Researcher: How does an antibody grip a surface where a hydrophobic patch lies among acidic side chains that are costly to pull out of water? That is the problem posed by this glutaredoxin-like domain from Actinopolyspora.

The target is: MSETATHEVTLLVRRDCPACDTAAAEIDGVCSEMGVSWSTSDVDADAELRAEYGDRVPVILVDGVEHGFWKVEPQRLRAALAR

The starting Fv is: VH: QVQLVQSGAEVKKPGSSVKVSCKASGGIFKLSIISWVRQAPGQGLEWMGWIIVIRGIANYAQKFQGRVIITADESSNTAYMELNSLKSEDTAVYYCAKSPPPFIDPDGRIANLRFSIWGQGTMVTVSS VL: DIVLTQTPLSLPVSLGDQASISCRSSQSLLDSRGDSALHWYLQKPGQSPKLLIYKGSKRKSGVPDRFSGSGSGTDFTLKISRVEAEDLGVYFCSQGLDIDNITFGAGTKLELK

Folding the sequences together gives this model.
Amino acid sequence: MSETATHEVTLLVRRDCPACDTAAAEIDGVCSEMGVSWSTSDVDADAELRAEYGDRVPVILVDGVEHGFWKVEPQRLRAALAR
Amino acid sequence: QVQLVQSGAEVKKPGSSVKVSCKASGGIFKLSIISWVRQAPGQGLEWMGWIIVIRGIANYAQKFQGRVIITADESSNTAYMELNSLKSEDTAVYYCAKSPPPFIDPDGRIANLRFSIWGQGTMVTVSS
Amino acid sequence: DIVLTQTPLSLPVSLGDQASISCRSSQSLLDSRGDSALHWYLQKPGQSPKLLIYKGSKRKSGVPDRFSGSGSGTDFTLKISRVEAEDLGVYFCSQGLDIDNITFGAGTKLELK
Repeated sequence: MSETATHEVTLLVRRDCPACDTAAAEIDGVCSEMGVSWSTSDVDADAELRAEYGDRVPVILVDGVEHGFWKVEPQRLRAALAR
Repeated sequence: QVQLVQSGAEVKKPGSSVKVSCKASGGIFKLSIISWVRQAPGQGLEWMGWIIVIRGIANYAQKFQGRVIITADESSNTAYMELNSLKSEDTAVYYCAKSPPPFIDPDGRIANLRFSIWGQGTMVTVSS
Repeated sequence: DIVLTQTPLSLPVSLGDQASISCRSSQSLLDSRGDSALHWYLQKPGQSPKLLIYKGSKRKSGVPDRFSGSGSGTDFTLKISRVEAEDLGVYFCSQGLDIDNITFGAGTKLELK
């Protein structure tokens, strides 16, 4: 079995966001493959998140740090989660 | 609205330790970076370190490396700063501050961090 | 270390004056996205610092539009178009580019003549 460090992925989303739905499906695929837990958070539920990221949802956070936005890049995400 | 509420003032003897708490209300605590910044009487601001709450990953200013421990408890929405081996020069107001998630630059480094919300401060007095 | 030099260290004003505070960085604060990692805080007497301006020029929600930030790279300015009593206190700039050694300017005290 391959052992990787534990990571957490958070997808920042907004209501009624088709791009967020696409990103969630891609995140679920990569995270399921690698055994990494992930969740969503509503960017509008936190005024600081809205100020920093409201223009750029969906946002991919890995371990609480912005990894990418708008579109998931599966190879790049796999590489980050393999560390 | 997001608020950070810190534990009360402390009077300590040299050589002892202090642990200051910082409880967050509102917002999404686990997606925060919590920093600790101190201010000696009549002086400017001095950054001590930060913690990425969701992973419990802390980073410390070189000056405090080995004396400071920064932790976070997601279940209570509380961050802590413990400063050991206290000296009279450690007499200061200690602030916690919250930052939103920073981005990763192309070199893989965290960049561009700001302190958007501050606690009320905790006075720590170190005297014999 | 990134050194931030604020001038002046003391700025006496009358209410209604314009005020201008400078922060100069020992190296560029431009991040890889073209934003400045330079932020301005106000500490009123007996209070904690509060964020006013971030990324060189963006006002935090609730900050009056009489506050403006400008500059890029190494030279930054905070301006107050008409000083009010609630604006008195110490202004600090901070750099958030080197997150392993975050630093602050020494502060500028805005005070009544």

Modeller: Every structure and outcome here is computed, with nothing measured in a lab. Numbering runs sequentially along each chain. Binder residues are marked heavy or light, and all others are the target's.

Researcher: Heavy L31, in CDR-H1, rests against T10. Does the heavy L31→Y variant lose affinity?

Modeller: Yes, predicted affinity falls sharply, and no reliable binding arrangement emerges. Tyrosine may be too bulky to fit against this target strand.

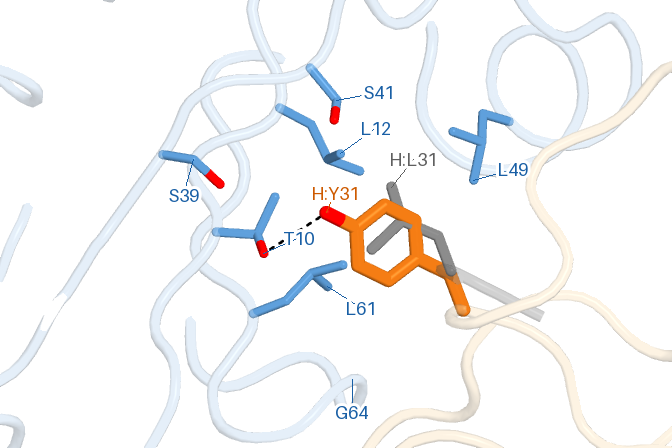
Heavy L31→Y, with the old side chain gray, the new one orange, and target residues including T10, L49 and L61 blue. In every panel, a dashed line is a polar contact in that particular model; the description keeps to bonds found in a majority of the models.

Researcher: Heavy I52 in CDR-H2 grazes D63 and V65, while heavy K98 in CDR-H3 forms salt bridges with D46 and E48. Does heavy I52→Y/K98→N gain affinity?

Modeller: No, it greatly reduces predicted affinity, leaving the complex uncertain. Added bulk or lost charge pairing could be responsible, but their effects can't be separated.

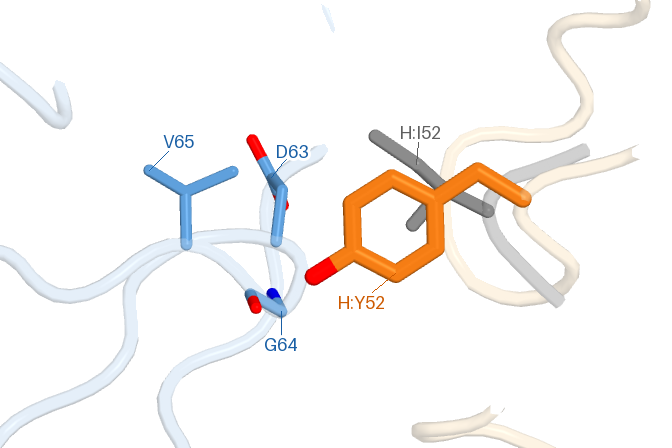
Heavy I52→Y beside target D63, G64 and V65.

Researcher: Heavy I54, in CDR-H2, lies against E8 and D63. True or false: heavy I54→A would cost some binding.

Modeller: False; it gains predicted binding and becomes the best design so far. Alanine still touches D63, heavy K30 now pairs with E8, and heavy R55 hydrogen-bonds to the backbone of V62 and D63, although heavy I28 and K98 lose their bonds to D46. The smaller side chain may let its neighbours settle against the target.

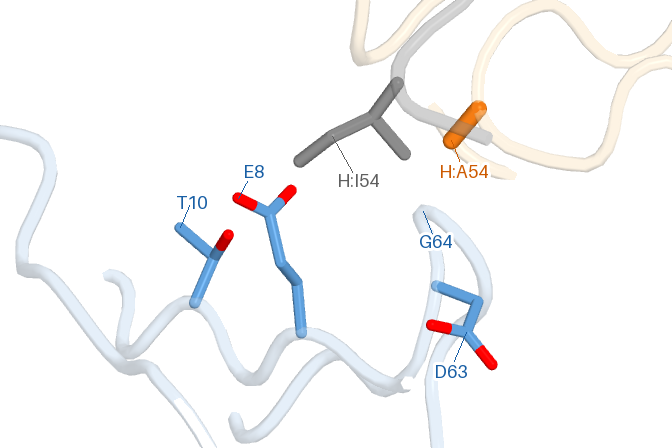
Heavy I54→A near target E8 and D63.

Researcher: Besides those backbone bonds, heavy R55 leans on D63 and V65. Heavy S99, in CDR-H3, just brushes E48. Does heavy R55→L/S99→I undermine the best design so far?

Modeller: Yes, severely, and the prediction offers no dependable placement. Leucine's side chain cannot donate hydrogen bonds, a plausible cause, though the isoleucine could also contribute.

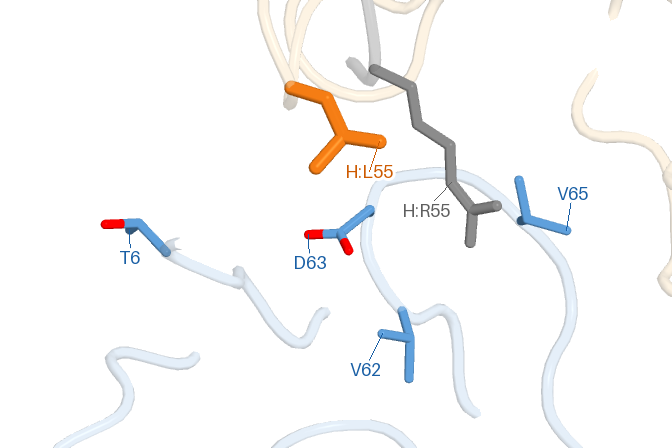
Heavy R55→L with target T6, V62, D63 and V65.

Researcher: Light Y54, in the framework, scarcely reaches A51. Does light Y54→K lose affinity?

Modeller: Yes, modelled affinity drops. Lysine forms a salt bridge with E52 and heavy I28 regains D46, but heavy S116 loses its packing against E48. Since E52 already has positive partners, another may not repay the loss of the ring.

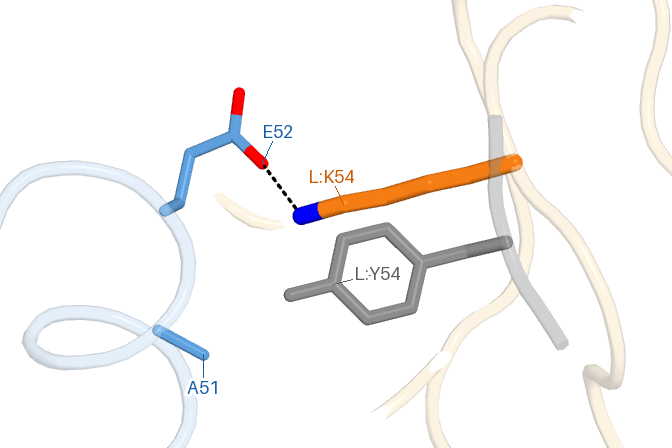
Light Y54→K beside target A51 and E52.

Researcher: Heavy P102, in CDR-H3, sits against V65 and shares a backbone hydrogen bond with E66. Is heavy P102→Y a gain-of-affinity mutation?

Modeller: No, predicted affinity is far lower, with no trustworthy bound structure. Proline's rigidity probably shapes the loop for that backbone pairing.

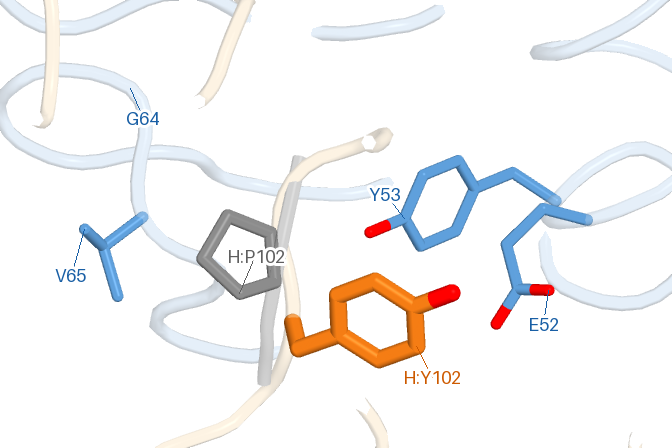
Heavy P102→Y among target E52, Y53, G64 and V65.

Researcher: Return to light Y54 and its faint contact with A51. True or false: light Y54→M would cost binding.

Modeller: True, much of the predicted binding is lost. Methionine finds no lasting contact, although heavy I28 recovers its backbone bond to D46. The contacts don't explain so large a loss; perhaps the ring supports nearby binder loops.

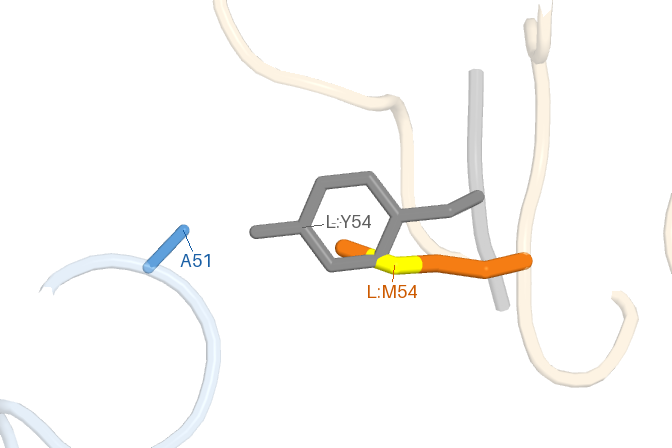
Light Y54→M near target A51.

Researcher: Heavy P100, in CDR-H3, presses against E52. Does heavy P100→Y undermine the design?

Modeller: Yes, computed binding is much weaker, and the antibody's position becomes uncertain. A large ring may crowd the target helix, or the loop may need proline's constraint.

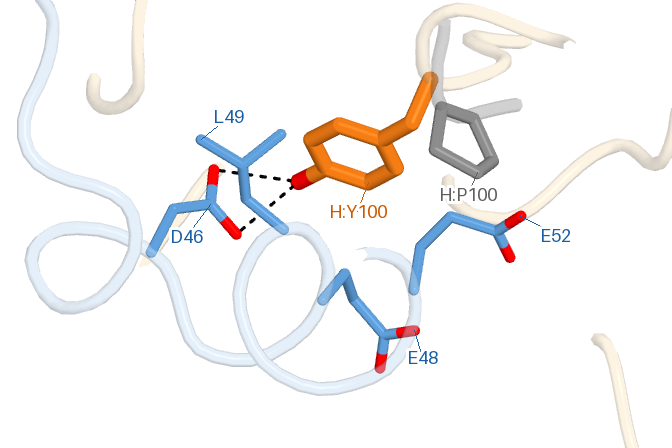
Heavy P100→Y with target E48, L49 and E52.

Researcher: Later in that loop, heavy S116 touches E48. Does the heavy S116→T variant lose affinity?

Modeller: Yes, it is predicted to bind less well. Yet threonine keeps the contact and hydrogen-bonds to E48, and heavy I52 gains packing against V65. These contacts leave the loss unexplained.

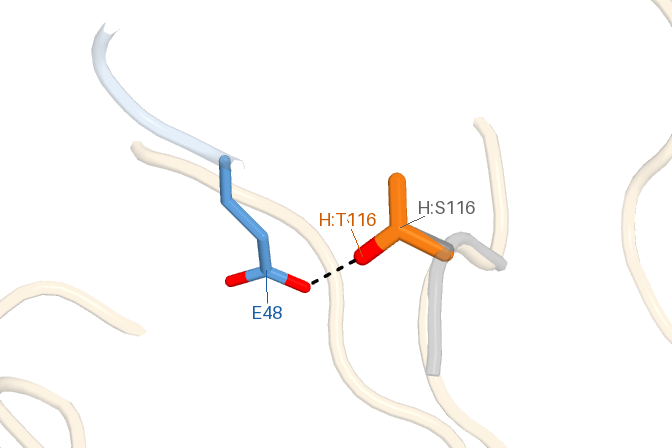
Heavy S116→T beside target E48.

Researcher: Heavy A54 touches D63, and light Y54 skims A51. Does heavy A54→K/light Y54→F gain affinity?

Modeller: No, predicted affinity is about unchanged, so neither mutation is kept. Lysine forms a salt bridge with E8 and lies along D63 and G64, while phenylalanine still skims A51. Heavy I28 bonds to D46, but heavy K98 loses packing against E48. Both mutations may be tolerated, or their effects may cancel.

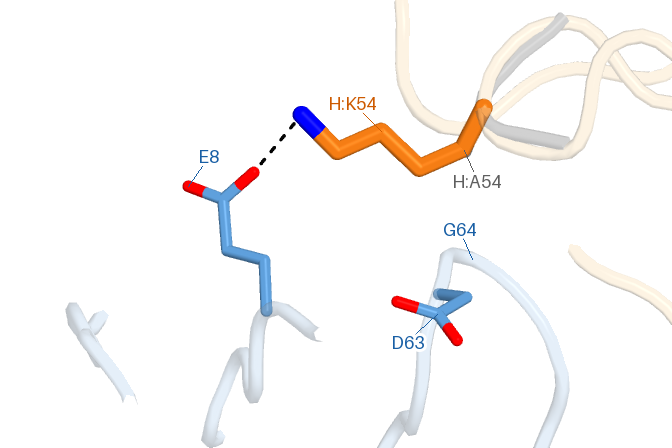
Heavy A54→K with target E8, D63 and G64.

Researcher: Light K55, in CDR-L2, forms a salt bridge with E52. True or false: light K55→H would cost binding.

Modeller: True, modelled binding weakens. Histidine hardly reaches E52, and light R33 switches from E66 to E52. Heavy F103 gains contact with Y53 and R56, but that apparently cannot make up for a shorter, mostly neutral side chain replacing lysine.

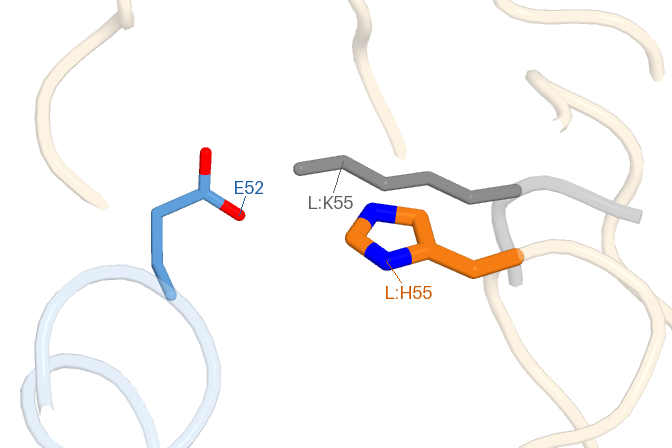
Light K55→H beside target E52.

Researcher: Heavy R55 holds the backbone of V62 and D63. Does heavy R55→L alone undermine the best design so far?

Modeller: Yes, predicted binding falls steeply. Leucine still touches D63, but the hydrogen bonds and the V65 contact are gone. This mutation is damaging by itself, which suggests that arginine anchors this turn of the target.

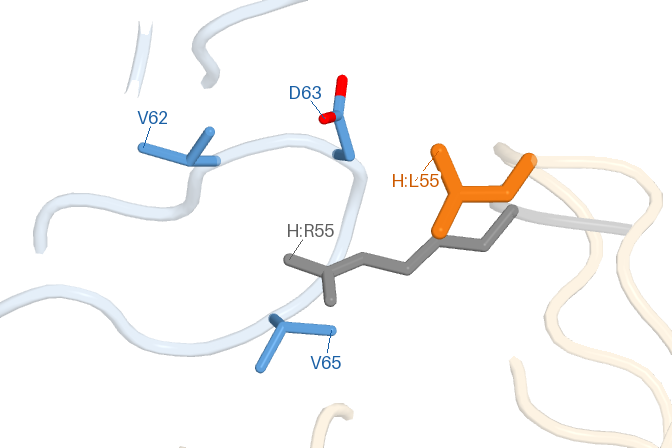
Heavy R55→L against target V62, D63 and V65.

Researcher: In CDR-H1, heavy I28 now only brushes S41, D46 and L49, while heavy L31 rests on L61. Does heavy I28→T/L31→I lose affinity?

Modeller: No, it gains predicted affinity, and both mutations carry forward. Threonine hydrogen-bonds to D46, and isoleucine nestles among T10, L49, L61 and G64. The gain comes despite heavy E74 approaching the like-charged E8 and heavy K98 losing packing against E48. A hydroxyl suits the acid and a branched hydrocarbon suits the hydrophobic patch, so either or both could be responsible.

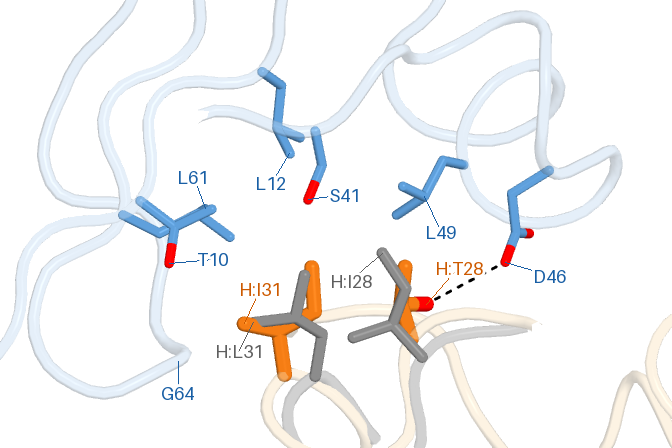
Heavy I28→T/L31→I with target T10, D46, L49, L61 and G64.

Researcher: Heavy G27, in the same loop, makes glancing contact with D46. Is heavy G27→H a gain-of-affinity mutation?

Modeller: Yes, computed affinity improves, and it is kept. Histidine has no consistent target contact, though heavy K30 gains packing against E8. Replacing a flexible glycine may steady the loop, but the contacts don't establish that.

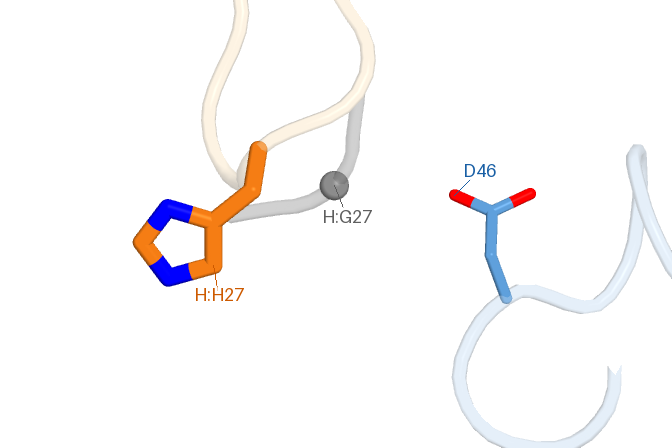
Heavy G27→H near target D46.

Researcher: Heavy R55 still bonds to V62 and D63, and heavy S99 grazes E48. True or false: heavy R55→L/S99→T would cost binding.

Modeller: True, the predicted loss is large. Leucine keeps only the D63 contact, and threonine finds no stable partner on the target. Losing arginine is probably enough to explain it, given its earlier effect alone.

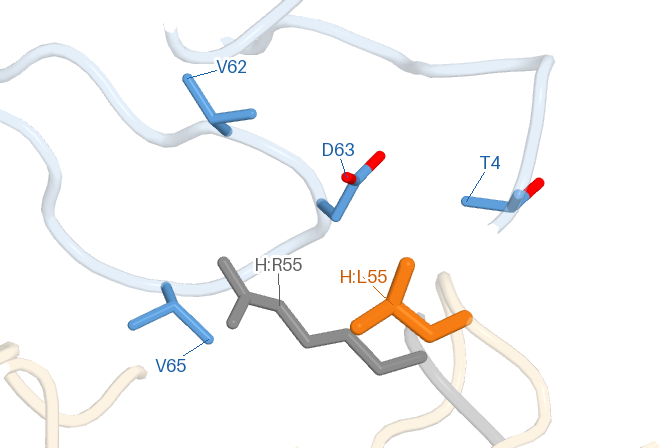
Heavy R55→L with target T4, V62, D63 and V65.

Researcher: Which design comes out best overall?

Modeller: Heavy G27→H/I28→T/L31→I/I54→A, with the light chain unchanged. It is predicted to bind far better than the start, with a confidently modelled interface.

Its sequence is: VH: QVQLVQSGAEVKKPGSSVKVSCKASGHTFKISIISWVRQAPGQGLEWMGWIIVARGIANYAQKFQGRVIITADESSNTAYMELNSLKSEDTAVYYCAKSPPPFIDPDGRIANLRFSIWGQGTMVTVSS VL: DIVLTQTPLSLPVSLGDQASISCRSSQSLLDSRGDSALHWYLQKPGQSPKLLIYKGSKRKSGVPDRFSGSGSGTDFTLKISRVEAEDLGVYFCSQGLDIDNITFGAGTKLELK

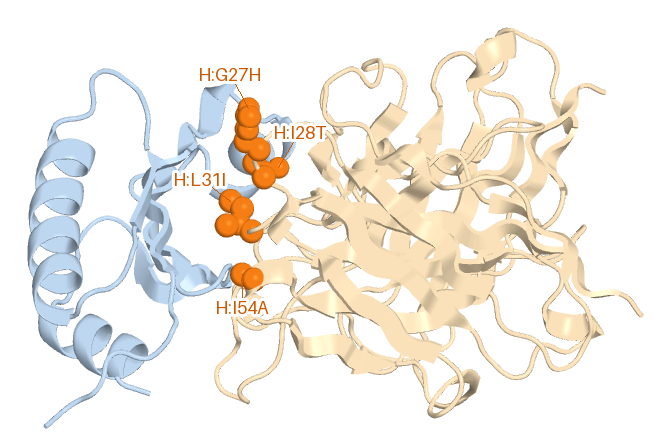
The final complex, with the target pale blue, the binder pale orange and the mutated side chains as orange spheres.

Researcher: What does this target want from a binder?

Modeller: The predictions favor compact hydrophobic side chains over L49 and L61, supplied by heavy I31 and P101, with heavy P100 against the helix and heavy P102 pairing with the backbone of E66. Around that core they favor polar partners: heavy T28 for D46, heavy K30 for E8, heavy K98 for E48, heavy R114 and light K55 for E52, and especially heavy R55 for the backbone of V62 and D63. They also prefer alanine to isoleucine at heavy 54, histidine to glycine at heavy 27, serine to threonine at heavy 116, and an aromatic ring at light 54.

They argue against tyrosine at heavy 31, 100 or 102, and against giving up heavy R55 or light K55. Even on this acidic surface, an extra salt bridge or hydrogen bond does not guarantee better predicted binding.